# Side-chain swaps in a nanobody designed against bacterial thioredoxin

A phenylalanine on a helix near the N-terminus is the landmark of this site on bacterial thioredoxin, which also takes in a β-strand and a lysine-bearing helix.

Target: MAASLEEFIRSSSTPVFVDFWADWCGPCKMVAPSVKKLAGEFKGRLTVVKVNVDQQPAAASRFQVQGIPALMLFKGGEKVWSTAGAVPYPQLKQAVESALR

Starting nanobody: QVQLQESGGGLVQAGGSLRLSCTTSGRSLNNYLMSWFRQAPGEEREFVGAILWSDGRTYYADSVKGRFTISRDNAKNTFYLQMNSLKTEDTAVYYCAALFIEDGYLDLSKYDYWGQGTQVTVSS

A model of the two together, with the target as the first chain:
Amino acid sequence: MAASLEEFIRSSSTPVFVDFWADWCGPCKMVAPSVKKLAGEFKGRLTVVKVNVDQQPAAASRFQVQGIPALMLFKGGEKVWSTAGAVPYPQLKQAVESALR
Amino acid sequence: QVQLQESGGGLVQAGGSLRLSCTTSGRSLNNYLMSWFRQAPGEEREFVGAILWSDGRTYYADSVKGRFTISRDNAKNTFYLQMNSLKTEDTAVYYCAALFIEDGYLDLSKYDYWGQGTQVTVSS
């Protein structure tokens, strides 16, 4: 499972937005509508992947996730933006728009 | 519902080639990530590669990149795993699986449909 995430990131022709989450994480639930909105607004230009850290702990470890939600944006295999914790939608949108330039 | 059936497994010598097929039925695959996994005895199931049905993008695990190729035949609702330069480490049961893509995102922990598996054995 960890290898499939890394492969999506390296092989994707679009930027990849990754949302690391868990069922017990209240702030993850608060950011989820914004991540869904992001996926819809940038459909076809952005790949959005959700990773449950309890079900895929190797992926969380590989990407050095220390706390959740952890949100990361990759372009061409390189992390170009990240944040820990829930952030408002305009910040997510700005990060994606910068990567799409 | 989507039903999946693998075929094409067997015994092959190291360095050889084998092509697996996964035939699907039930519905259009346009909203699915179609994937290959494998599992050797006593090991966890390992991602091998995938194809995004809508646009044909492919993804591969590092361990198989350059040796394995995924392709599809839209008319037959079938996708393939071409395995070249096989190694004894490739010995496993190979499964095809389908992940529904909802609202433009992938939850890689939630593959809804799995085939029964096909055995690939690579001898030295």

All structures are computed, and each swap's effect is judged from the modelled interface rather than measured. Numbering runs sequentially along each chain and follows no antibody scheme.

In the starting model, binder L33, Y59, L106 and L108 gather around that phenylalanine, target F8. The binder's CDR3 loop also forms backbone hydrogen bonds with the target strand at V48 and K50. Each variant is built on and compared with the incumbent, the best design so far.

## R57F

The CDR2 swap R57F is predicted to be tolerated, with no clear gain. Arginine only grazes target T14 and T47, whereas phenylalanine lies against target F8, S11 and S12. The pose shifts, adding a salt bridge from binder E102 to target K36 and further backbone bonds to the strand. These extra contacts bring no evident benefit, and the starting design remains the incumbent.

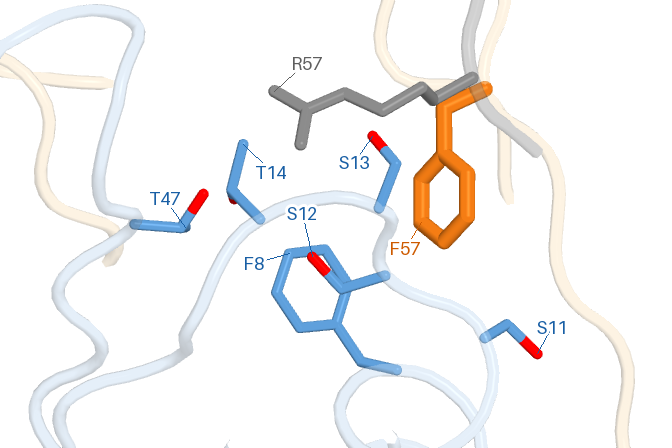
R57F near target F8, S11, S12, T14 and T47, with the old side chain gray, the new one orange and target residues blue. Dashes in these pictures mark polar contacts in a single prediction; only those that persist from model to model count as bonds in the text.

## Y59K/D103W

Together, Y59K/D103W is predicted to be severely damaging and is dropped. In the incumbent, binder Y59 rests on target F8 and S11, and binder D103 forms a salt bridge with target K36. The variant has no reliable pose, and this pairing cannot show which loss matters more.

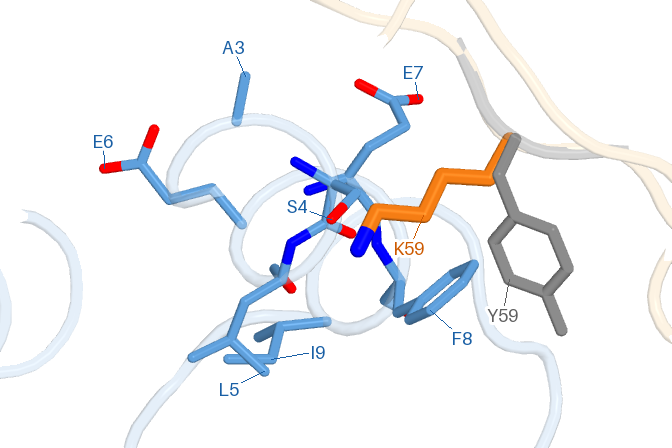
Y59K overlaid on the earlier pose, beside target residues A3 through I9.

## Y59S

Y59S alone is predicted to be damaging, so tyrosine stays. The complex cannot be modelled with confidence, but serine is probably too small to replace the ring that covers target F8 and S11.

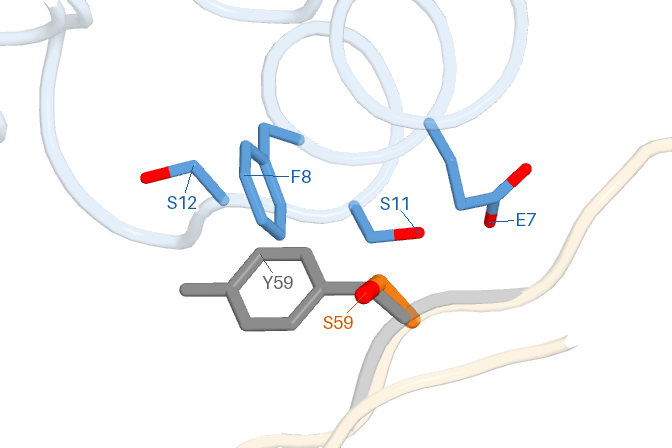
Y59S overlaid on the earlier pose, with target E7, F8, S11 and S12.

## L33W/R57Q

The double swap L33W/R57Q is predicted to be highly damaging and is discarded. Binder L33, in CDR1, touches target F8, while R57 sits at the margin of the interface. Tryptophan may crowd the phenylalanine, although no dependable pose emerges and neither swap is isolated.

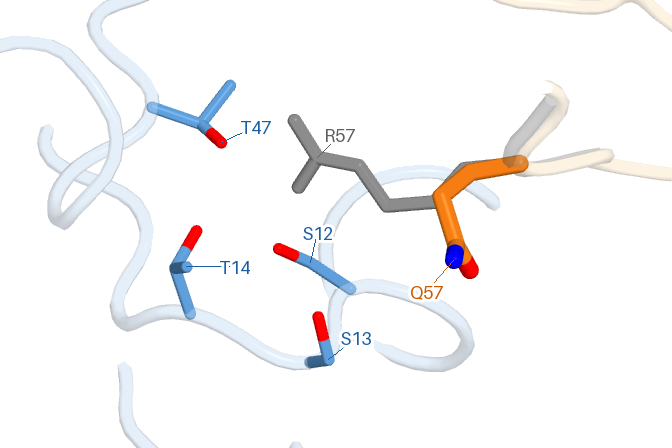
R57Q placed on the earlier pose, near target S12, S13, T14 and T47.

## D103W

By itself, the CDR3 swap D103W is predicted to be severely damaging, and aspartate is retained. The variant's placement is uncertain, but a bulky, neutral indole cannot form the salt bridge to target K36. This swap could suffice to explain the Y59K/D103W result, without showing that Y59K is harmless.

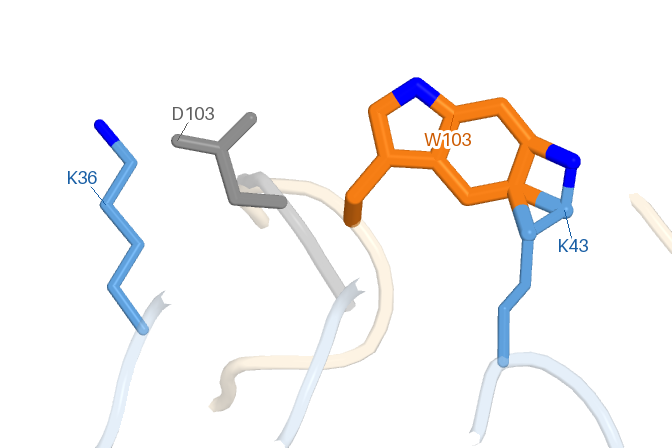
D103W with target K36 and K43.

## S109D

S109D, further along CDR3, is predicted to be tolerated, leaving the incumbent in place. Serine hydrogen-bonds to target Q55, while aspartate leans on Q55 and bonds to neighbouring Q56. One polar contact with this loop appears about as useful as the other.

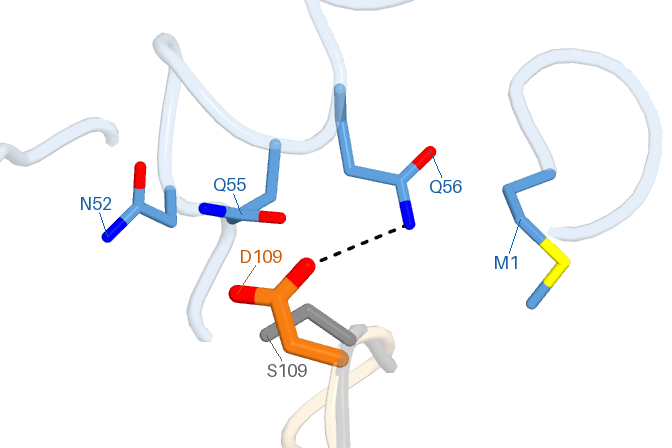
S109D with target M1, N52, Q55 and Q56.

## Y105E

The CDR3 swap Y105E is predicted to be advantageous, and this variant becomes the incumbent. Tyrosine lies against target V48 and K50, whereas glutamate contacts target K36 and K50. A negative charge plausibly suits these lysines, although the model shows no salt bridge from the new side chain.

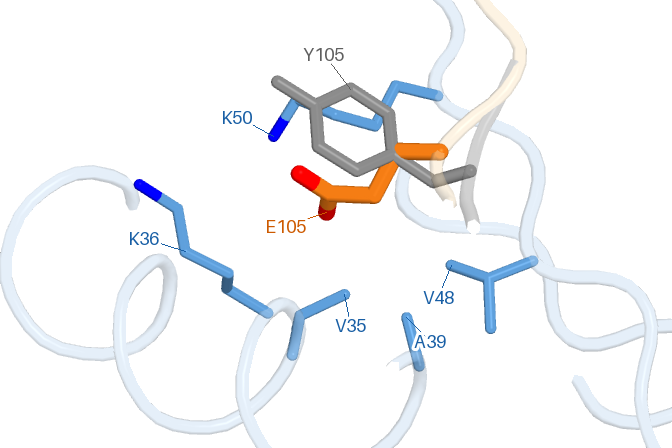
Y105E with target V35, K36, A39, V48 and K50.

## L106V

On the new incumbent, L106V is predicted to be strongly damaging and is not kept. This CDR3 position retains its backbone bonds to target V48 and K50, but its side chain trades contact with target F8 for V49. Binder S109 also gains contact with target Q55. In this background, the shorter valine may leave the phenylalanine poorly covered.

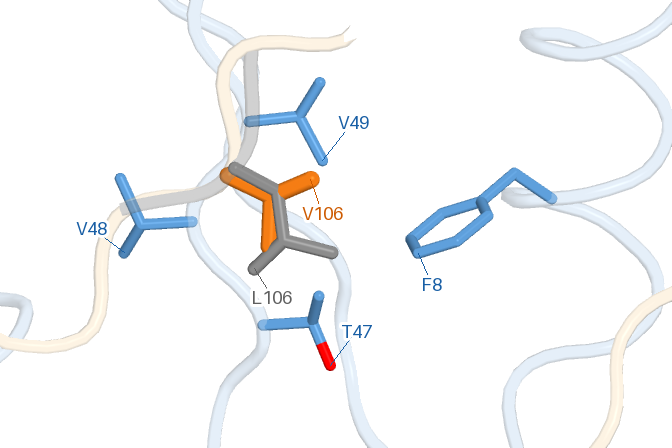
L106V with target F8, T47, V48 and V49.

## I101L

I101L is predicted to be damaging, so the incumbent stands. Neither isomer at this CDR3 position touches the target consistently, and binder E105 even gains contact with target V48. The contacts do not explain the decline.

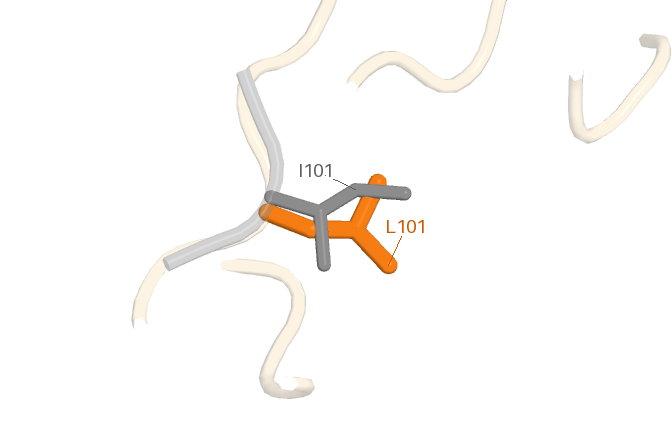
I101L, with no target residue close enough to be drawn.

## L33Y

In CDR1, L33Y is predicted to be severely damaging and is set aside. Leucine sits against target F8, and with tyrosine the nanobody finds no convincing position. Alongside L33W/R57Q, this suggests that the space beside the phenylalanine does not accept a large aromatic ring.

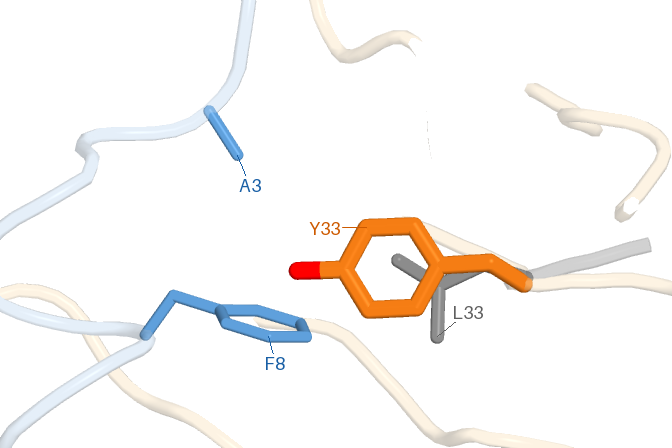
L33Y with target A3 and F8.

## S109G

S109G is predicted to be tolerated but does not displace the incumbent. Serine now rests against target Q56, which glycine only brushes. Since removing the side chain changes little, serine seems to contribute little here.

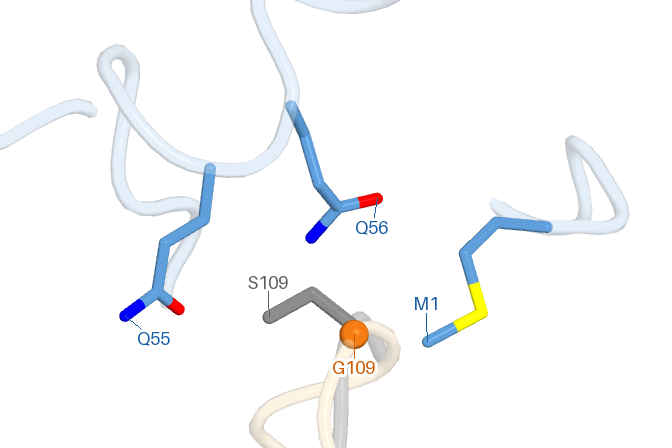
S109G with target M1, Q55 and Q56.

## D103L

The swap D103L is predicted to be highly damaging and is rejected. Leucine still touches target K36, but the salt bridge is gone, and new contacts from binder E105 to target V48 and binder S109 to target Q55 do not compensate. Taken with D103W, this points to charge as the valuable feature of the aspartate.

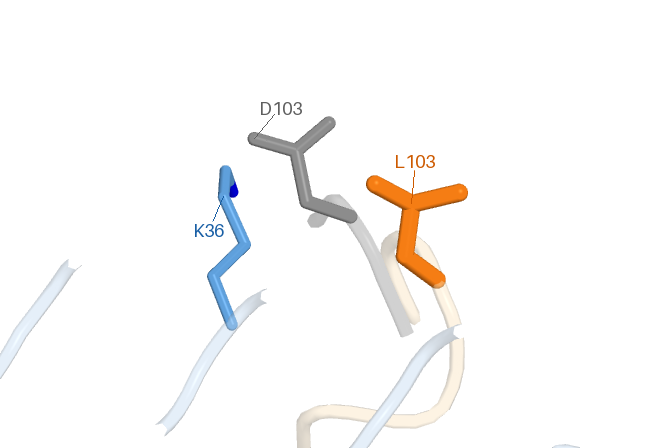
D103L with target K36.

## L106V/S109T

In combination, L106V/S109T is predicted to be advantageous, and both swaps join Y105E in the incumbent. Valine now reaches both target F8 and V49 while keeping the backbone bonds, and threonine contacts target Q56 as serine does. In CDR2, binder R57 meets target G44 and bonds to the L46 backbone, and binder Y59 gains a hydrogen bond to target T47. Binder F47 loses target S4, and binder L108 loses target V49.

Only S109T separates this variant from the strongly damaging L106V, so the value of valine depends on position 109. The pair may seat the nanobody a little differently, drawing CDR2 closer.

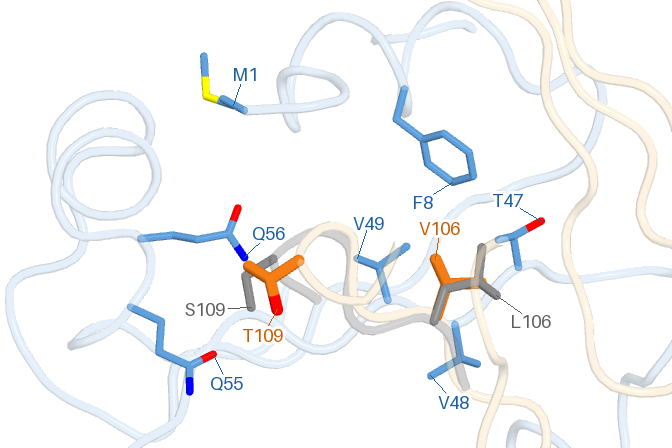
L106V/S109T with target F8, V48, V49, Q55 and Q56.

## Y59E/G104Y

Y59E/G104Y is predicted to be severely damaging and goes no further. Binder Y59 now covers target F8, S11 and S12 and bonds to T47, while binder G104 lies just within reach of target A39 and V48. No trustworthy pose results. Replacing the ring with a charge, adding bulk beside the strand, or both could be responsible.

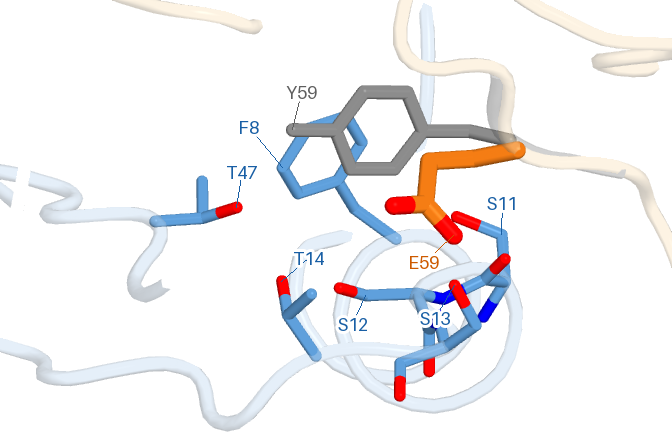
Y59E superimposed on the earlier pose, with target F8, S11, S12 and T47.

## E105Y/V106L

Restoring two starting residues with E105Y/V106L is predicted to be damaging, so glutamate and valine remain. Tyrosine keeps the contacts with target K36 and K50, adds V35 and V48, and bonds to the target backbone at A32 and K36. Leucine adds target T47 to valine's contacts. These richer contacts do not account for the result; the lost negative charge may matter, but the swaps are not separated.

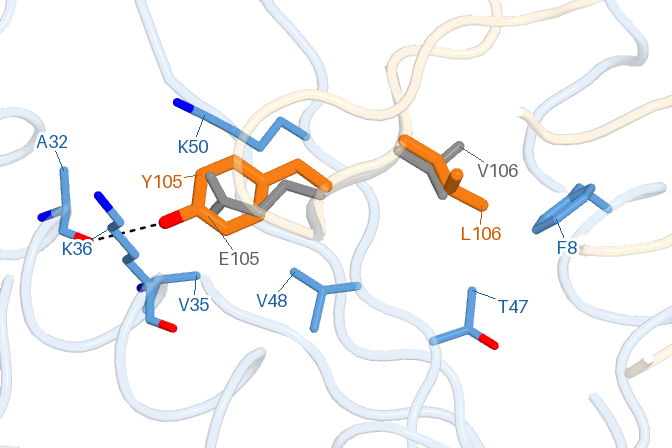
E105Y/V106L with target F8, A32, V35, K36, T47, V48 and K50.

## V106E

V106E is predicted to be strongly damaging, and valine is kept. Valine occupies a hydrophobic spot against target F8 and V49, and the glutamate variant cannot be placed reliably. Burying a carboxylate there is probably costly and could unsettle the backbone pairing with the strand.

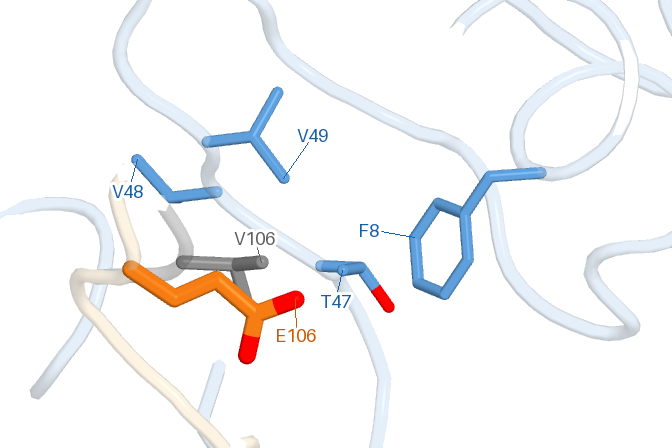
V106E with target F8, T47, V48 and V49.

## I101L on the Y105E/L106V/S109T background

Here I101L is predicted to be advantageous and is carried forward. As before, neither residue makes a lasting target contact, and binder E105 gains contact with target V48. The contacts leave the reversal unexplained, though an indirect effect on CDR3 shape is possible.

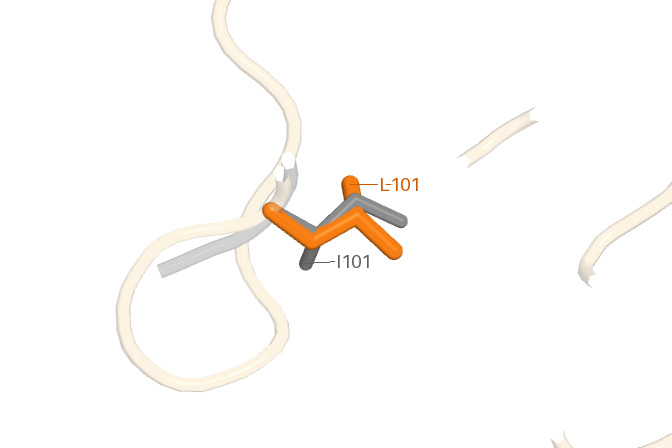
I101L, with no target residue within drawing range.

## I101L/Y105E/L106V/T109 and the resulting interface

The best design overall carries I101L/Y105E/L106V/S109T. It is predicted to be a large improvement on the start, and its interface is modelled with confidence.

Final nanobody: QVQLQESGGGLVQAGGSLRLSCTTSGRSLNNYLMSWFRQAPGEEREFVGAILWSDGRTYYADSVKGRFTISRDNAKNTFYLQMNSLKTEDTAVYYCAALFLEDGEVDLTKYDYWGQGTQVTVSS

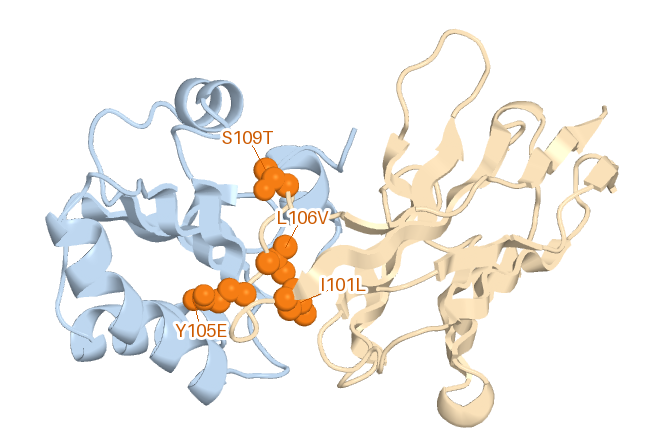
The whole final complex, with the target pale blue, the binder pale orange and the side chains changed from the start as orange spheres.

The predictions favor a closely fitted hydrophobic cover for target F8: leucine at binder positions 33 and 108, tyrosine at 59, and an aliphatic residue at 106, whose backbone pairs with target V48 and K50. Near target K36 and K50 they favor acidic side chains, with binder D103 supplying a salt bridge and E105 preferred over tyrosine. Binder D62 also pairs with target R10, although neither it nor L108 is varied.

Binder position 109 accepts several small residues, but valine at 106 is favored only alongside T109, and leucine at 101 only once both are present. The changes to avoid on the binder are a large aromatic at 33, loss of the ring at 59, a hydrophobic replacement for D103, and a negative charge at 106.